Side-chain replacements in a nanobody against an XRE family regulator

The target is a bacterial transcriptional regulator of the XRE family: MNTRLSVIVGCNIKRHRKKLCLSQEKLAERAGLHRTYIGGVERGERNITLDSLQVIAIALNIAPTKLIMETNNV

The starting nanobody, numbered sequentially along its chain: DVQLVESGGGSVQAGGSLRLSCAASGKDFDNFAYGWFRQAPGKEREGVAAGYTWLGIKYYADSVKGRFTVSLDNAENTVYLQMNSLKPEDTALYYCAAARGAILGLLAPEKYDYWGQGTQVTVSS

The predicted pose of the binder on its target:
């Protein structure tokens, strides 16, 4: 794995959030987290905790594994 | 803020059915966890059924799986608990509860911020 996991997770969160047409603020509200935390996580600048990953996955209606997995080359 | 008002409690013989309603009032009931809890005399409050306003999946205590169904009517901001095949051990004061956003431990009463007054369910043998 050449890409840091924090970057992979952040990209996946952002991608799924945008599919649902949610702002970072709305995602944070739904996940019970601060908006600035979501921003930092999405940019790969914060190491996400496992509990935060879980509430974000609930907020996005996806399995946490979908947030960790690197997507196949398109 | 959200205010919760339960209704539909009553007395029924074992094997019977009841449907509880929980009307949610206030702004924006669209990013909440919601749940039904119950407390029998001398026992701790326990989670019965729960869900999220943005998800279709529902969560149930093992003791009620297959007998109880929780649902949400988004248009009416009302949470329902359909209770079928009732048993004397289901006798309790039933509460509706809500929390803003996702929570870990959806059947844990300490995770919920907003509570109704409770409605009594009595199941006689």
């Amino acid at each position: 794995m050449n890409t840091r996991l924090s970057v992979i997770v952040g990209c996946n969160i952002k991608r799924h959030r945008k599919k649902l047409c949610l702002s970072q603020e709305k995602l944070a509200e739904r996940a019970g987290l601060h908006r600035t935390y979501i921003g930092g996580v999405e940019r790969g600048e914060r190491n996400i905790t496992l509990d935060s990953l879980q509430v974000i996955a609930i907020a996005l209606n996806i399995a946490p594994t979908k947030l960790i997995m690197e997507t196949n080359n398109v | 803020d959200v205010q919760l008002v339960e209704s539909g409690g009553g007395s029924v013989q074992a094997g019977g059915s009841l449907r509880l309603s929980c009307a949610a009032s206030g702004k924006d009931f669209d990013n909440f966890a919601y749940g039904w809890f119950r407390q029998a005399p001398g026992k701790e409050r326990e989670g019965v059924a729960a869900g999220y306003t943005w998800l279709g999946i529902k969560y149930y205590a093992d003791s009620v799986k297959g007998r109880f169904t929780v649902s949400l009517d988004n248009a009416e901001n009302t949470v329902y608990l359909q209770m079928n095949s009732l048993k004397p051990e289901d006798t309790a004061l039933y509460y509706c509860a809500a929390a803003r956003g996702a929570i870990l431990g959806l059947l844990a009463p300490e995770k919920y911020d907003y509570w109704g007054q409770g409605t009594q369910v009595t199941v006689s043998s």

All structures and changes in binding here are computed predictions, not measurements.

The variant D30E+A108R is a better predicted binder than the starting design. Binder Asp30, in CDR1, only grazes target Lys26, and Glu30 has no lasting contact in this model. Position 108, in CDR3, has none as alanine or arginine. The contacts do not explain the gain, and both replacements are carried forward.

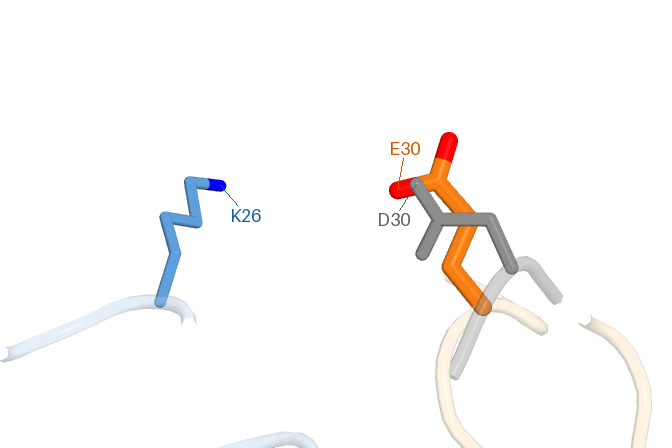
D30E beside target Lys26, with the old side chain gray, the new one orange and the target blue. Dashes in these pictures mark polar contacts in a single prediction; the text counts only contacts that most of the models share.

N31W+Y52R is predicted to impair binding severely and is dropped. In the best design so far, binder Asn31 hydrogen-bonds to target Arg30 and rests against it, while Tyr52 in CDR2 lies against target Ile58. The variant cannot be placed reliably, so its contacts are unknown. Tryptophan may be too bulky, and arginine may suit the nonpolar isoleucine poorly.

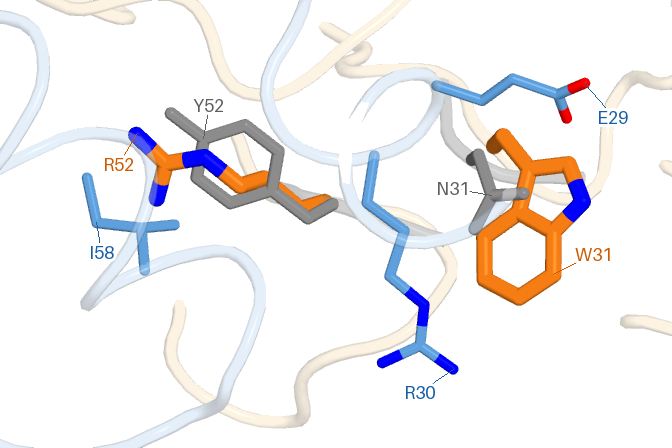
N31W+Y52R with target Glu29, Arg30 and Ile58.

W54Y+A102L is a far poorer predicted binder and is set aside. Binder Trp54 covers target Arg30, Ile58 and Ala59 and hydrogen-bonds to the Ile58 backbone. Binder Ala102 touches target Val55 and Ile58, and its backbone hydrogen-bonds to that of Arg30. No dependable pose emerges, perhaps because such a close approach leaves little room for leucine.

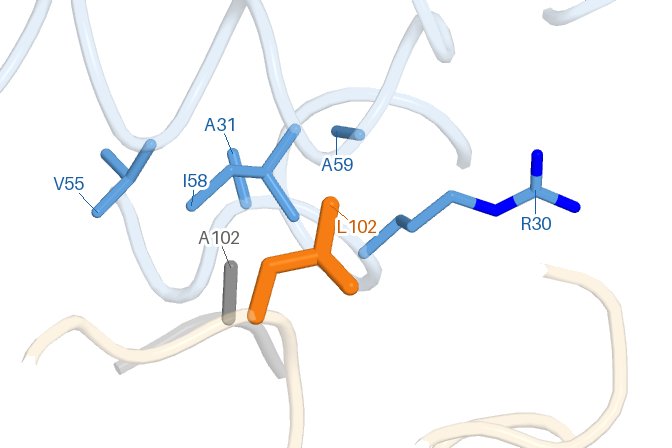
A102L laid onto the earlier pose, with target Arg30, Val55 and Ile58.

L55S+L104F is predicted to destabilize the complex and is not kept. Binder Leu55 leans on target Asn61, whereas serine hydrogen-bonds to it. Binder Phe104 meets the same target residues as Leu104: Asp51, Gln54 and Val55. Lost nonpolar surface or an awkwardly fitting ring could outweigh the new bond.

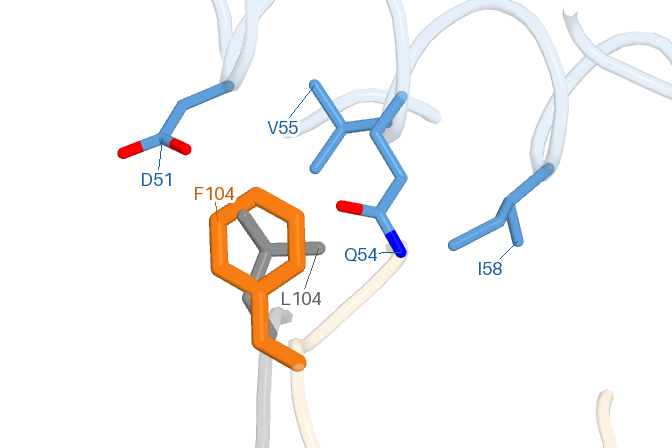
L104F with target Asp51, Gln54, Val55 and Ile58.

With N31R+G101R, the nanobody is a much poorer predicted binder, so neither replacement stays. Binder Asn31 bonds to target Arg30, and Gly101 in CDR3 skims target Glu29, Arg30 and Gly32. The new contacts are uncertain, but two long, positive side chains near target Arg30 could bring crowding and repulsion.

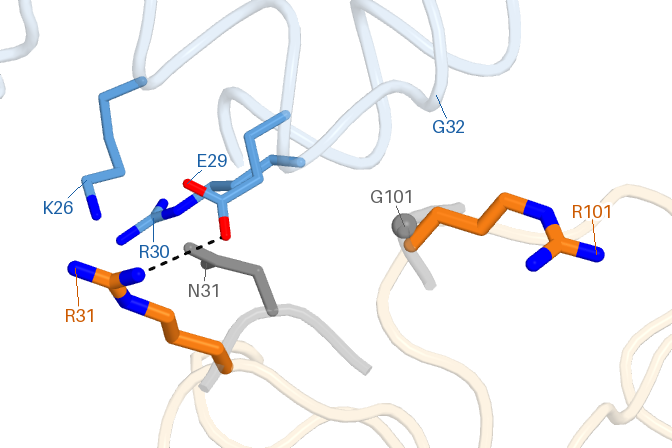
N31R+G101R with target Lys26, Glu29, Arg30 and Gly32.

G101S+L104M is predicted to impair binding greatly and is discarded. Binder Ser101 keeps glycine's faint contacts and also brushes target Ala31. Binder Met104 still meets target Asp51 and Gln54 but loses Val55. That lost hydrophobic contact may matter, as may the backbone freedom that glycine provides.

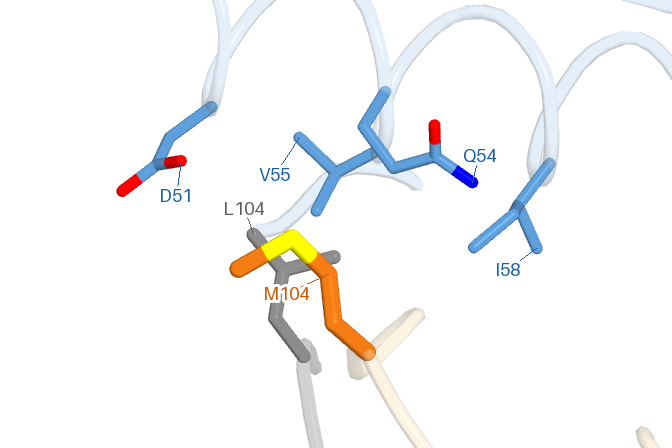
L104M with target Asp51, Gln54, Val55 and Ile58.

The pair Y52M+W54I is predicted to destabilize the complex markedly and is left behind. It removes both binder rings that lie against target Ile58, and the variant has no reliable placement. Both new side chains are hydrophobic, which suggests that shape or the tryptophan hydrogen bond also matters.

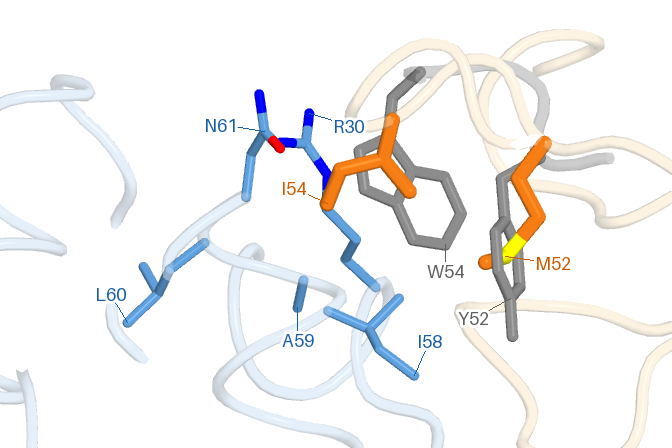
Y52M+W54I laid onto the earlier pose, with target Arg30, Ile58 and Ala59.

N31P+G101K+A102K+L104D gives a far poorer predicted binder, which is dropped. Its pose is unresolved. Proline cannot reproduce the hydrogen bond from binder Asn31 to target Arg30. In CDR3, charges replace the nonpolar side chains against target Val55, and binder Asp104 might also repel target Asp51.

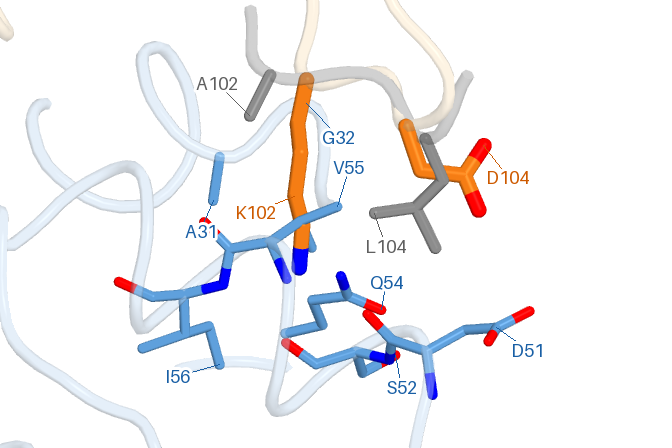
A102K+L104D laid onto the earlier pose, with target Ala31, Asp51, Gln54 and Val55.

Y52V+L55R is predicted to impair binding strongly and is not retained. Binder Val52 loses the tyrosine's contact with target Ile58. Binder Arg55 keeps leucine's contact with target Asn61, adds a hydrogen bond to it and reaches Ile58. These additions may fail to repay the lost ring, or the charge may carry its own cost.

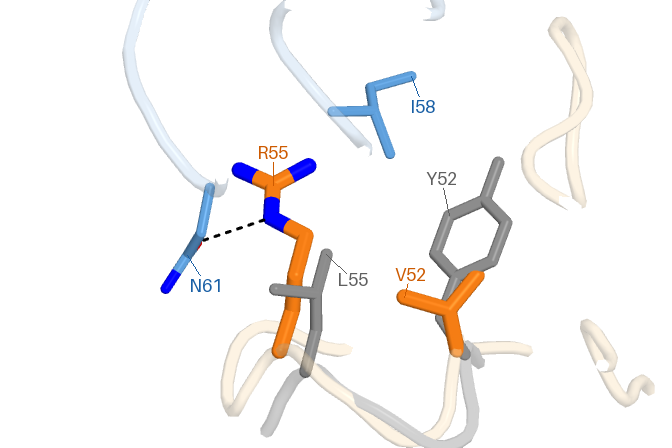
Y52V+L55R with target Ile58 and Asn61.

Combining W54Y+A102V yields a much poorer predicted binder, with no trustworthy pose, and the best design so far stands. Tyrosine may not span target Arg30, Ile58 and Ala59 as binder Trp54 does. Valine, branching beside the backbone, could disturb the hydrogen bond between binder residue 102 and target Arg30.

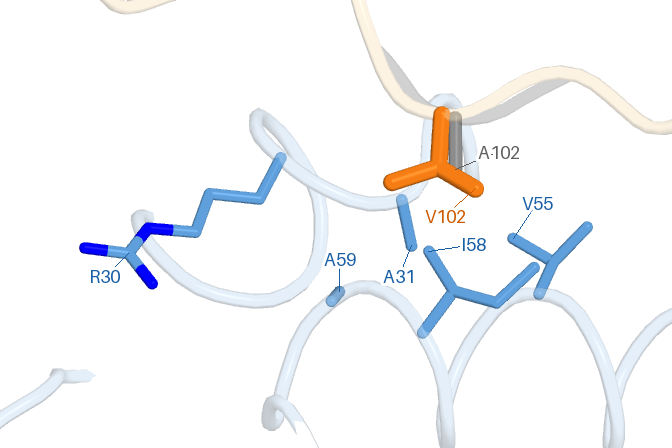
A102V with target Arg30, Ala31, Val55, Ile58 and Ala59.

Y52W+W54Q is predicted to destabilize the complex severely and is set aside. Binder Tyr52 and Trp54 both touch target Ile58, but where their replacements sit is unclear. A larger ring at 52 apparently cannot compensate for losing the one at 54, even though glutamine can still donate a hydrogen bond.

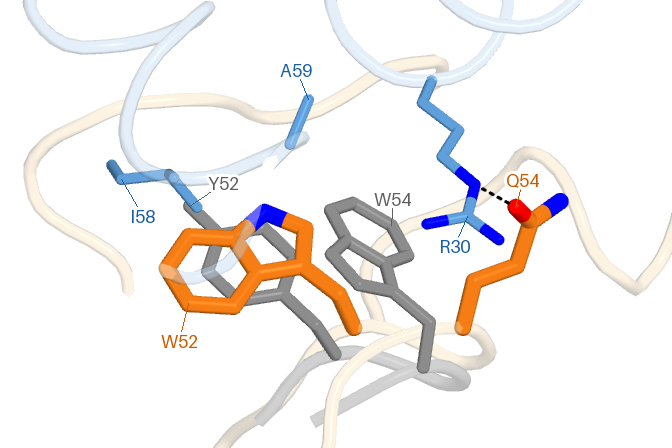
Y52W+W54Q with target Arg30, Ile58 and Ala59.

The variant G101N+A102R is a far poorer predicted binder and goes no further. Binder Gly101 and Ala102 lie where the CDR3 backbone meets target Arg30. The model settles on no clear arrangement, and larger polar side chains plausibly hold the two backbones apart.

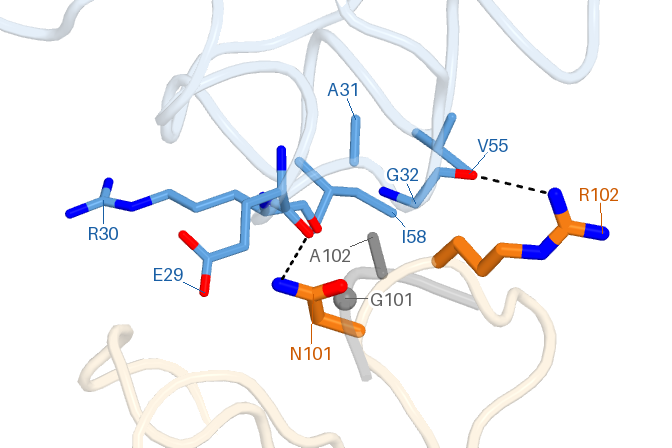
G101N+A102R with target Glu29, Arg30, Gly32, Val55 and Ile58.

N31S+L55I is predicted to improve binding and becomes the best design so far. Binder Ser31 gives up the hydrogen bond to target Arg30 but rests against both Glu29 and Arg30. Binder Ile55 keeps the contact with target Asn61 and also reaches Ile58. Closer packing may explain the gain, though neither replacement can be credited alone.

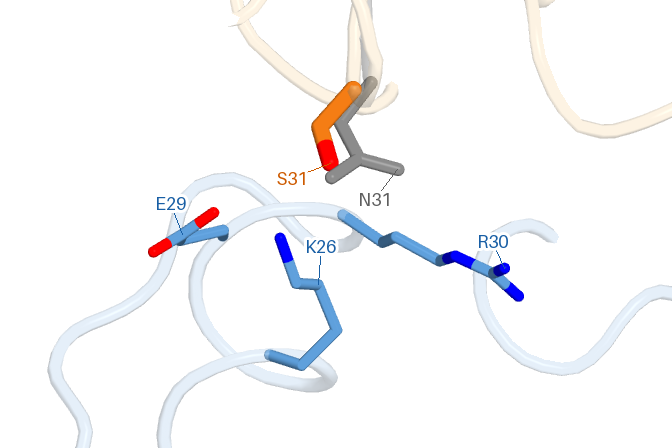
N31S with target Lys26, Glu29 and Arg30.

Against this new background, S31R+Y52L is predicted to impair binding greatly and is dropped. Binder Ser31 fits against target Glu29 and Arg30, and binder Tyr52 against target Ile58. The variant's pose is uncertain, but arginine may crowd the first site and leucine may fall short of the second.

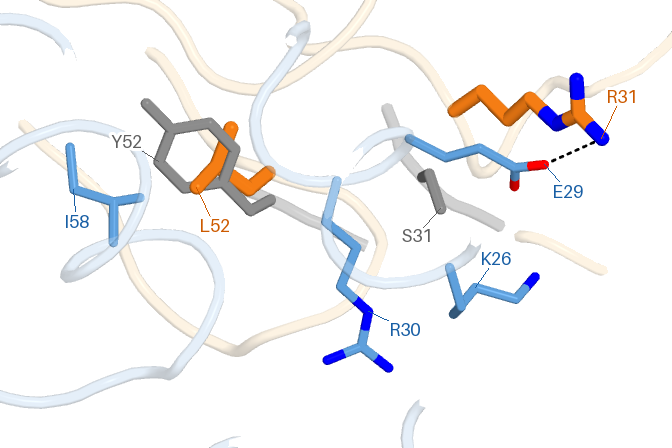
S31R+Y52L with target Lys26, Glu29, Arg30 and Ile58.

S31G+A102L makes a much poorer predicted binder and is not kept. Glycine removes the binder side chain next to target Glu29 and Arg30, while leucine adds bulk where binder Ala102 meets target Val55 and Ile58. With no reliable pose, crowding at 102 remains an inference.

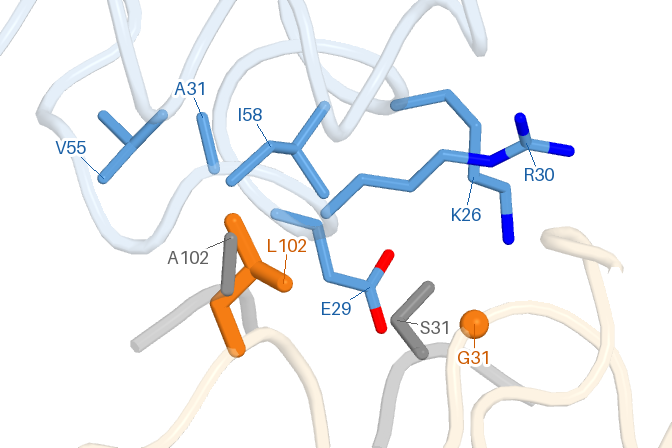
S31G+A102L with target Glu29, Arg30, Val55 and Ile58.

S31T+I55R+K58T+R108A is predicted to destabilize the complex strongly and is discarded. Binder Thr31 loses serine's packing and merely brushes target Lys26 and Glu29. Binder Arg55 retains contact with target Ile58 and Asn61 and hydrogen-bonds to the latter. Binder positions 58 and 108 have no lasting contacts before or after, so the changes at 31 and 55 are likelier causes.

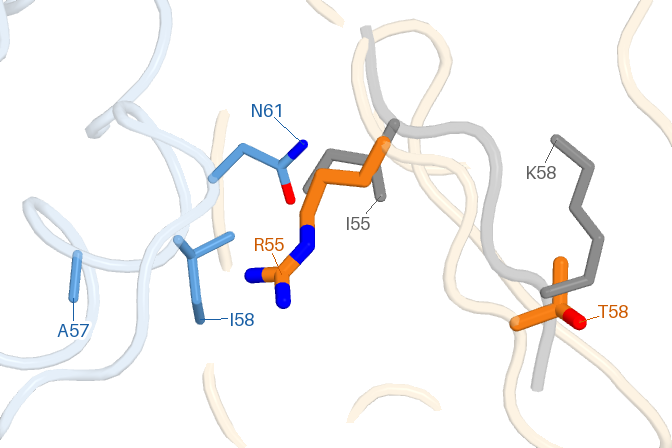
I55R+K58T with target Ala57, Ile58 and Asn61.

D28S+E30D+I57T+K58T is a better predicted binder, and all four replacements are kept. In the model of the preceding best design, binder Glu30 forms a salt bridge with target Lys26, and Asp30 preserves it. Binder positions 28, 57 and 58 make no persistent contact in either form, leaving the gain unexplained.

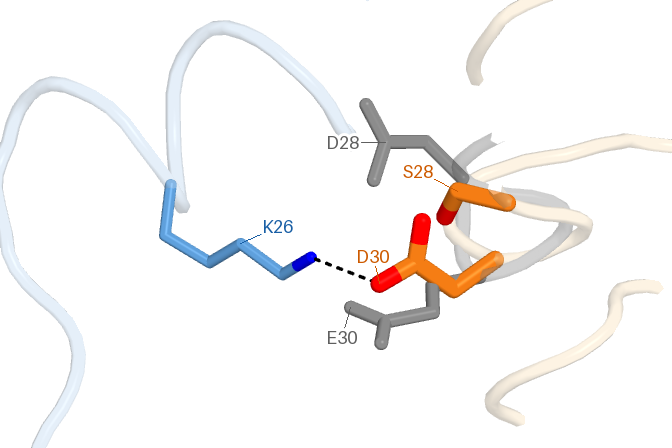
D28S+E30D with target Lys26.

W54M+G101N+A102V+L104M is predicted to impair binding severely and is set aside. The binder loses the Trp54 ring, which hydrogen-bonds to the backbone of target Ile58 and Ala59, and its CDR3 surface facing target Arg30 and Val55 is reshaped. No dependable pose is available to show which change matters most.

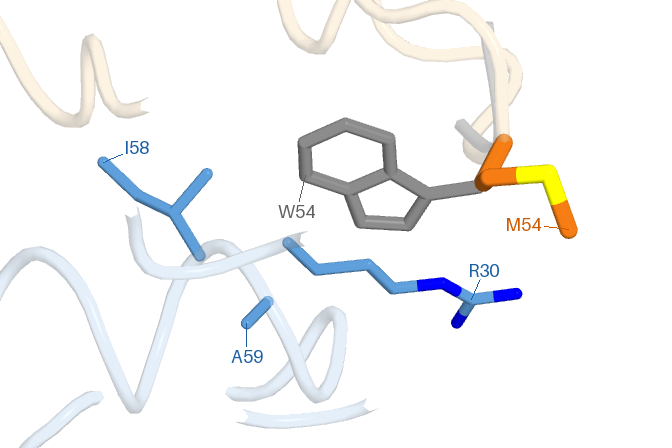
W54M laid onto the earlier pose, with target Arg30, Ile58 and Ala59.

With Y52V+G101D+A102G+L104R, the nanobody is a far poorer predicted binder, and the replacements are dropped. Its placement is uncertain. Shrinking binder Tyr52 and Ala102 probably uncovers target Ile58, while charges at binder positions 101 and 104 may sit badly beside target Glu29 and Val55, respectively.

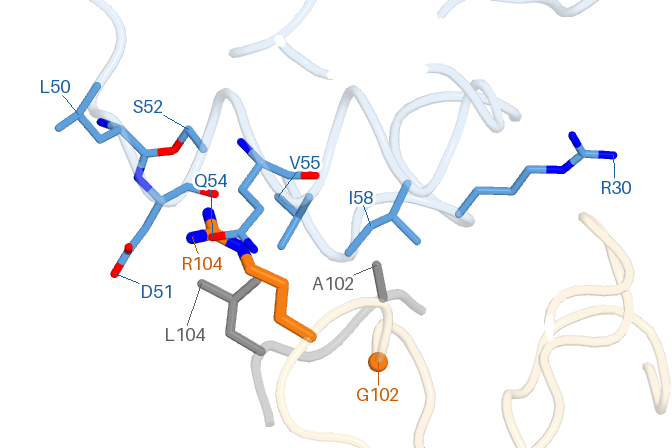
A102G+L104R laid onto the earlier pose, with target Arg30, Asp51, Val55 and Ile58.

The best design overall, a far better predicted binder than the start, carries D28S+N31S+L55I+I57T+K58T+A108R, with position 30 restored to aspartate: DVQLVESGGGSVQAGGSLRLSCAASGKSFDSFAYGWFRQAPGKEREGVAAGYTWIGTTYYADSVKGRFTVSLDNAENTVYLQMNSLKPEDTALYYCAAARGAILGLLRPEKYDYWGQGTQVTVSS

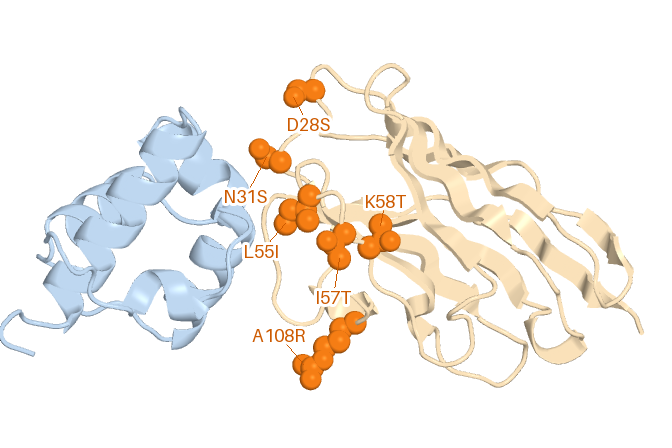
The final complex, with the target pale blue, the binder pale orange and side chains that differ from the start as orange spheres.

The predictions favor a binder that covers the nonpolar helical patch of target Val55, Ile58 and Ala59 and hydrogen-bonds to the target's backbone. In CDR2, that means aromatic Tyr52 and Trp54, with nonpolar Ile55 reaching target Ile58 and Asn61. In CDR3, it means small Gly101 and Ala102, which probably let the backbone approach target Arg30, and aliphatic Leu104 against target Asp51, Gln54 and Val55. In CDR1, the favored design sets a compact Ser31 against target Glu29 and Arg30 and an acidic residue at 30 beside target Lys26.

The predictions disfavor every tested variant that replaces binder Tyr52, Trp54, Gly101, Ala102 or Leu104, even conservatively. They also argue against bulk at binder position 31, and against serine or arginine at 55 despite the added hydrogen bond. Because the replacements always come in groups, each of these preferences is inferred from combinations.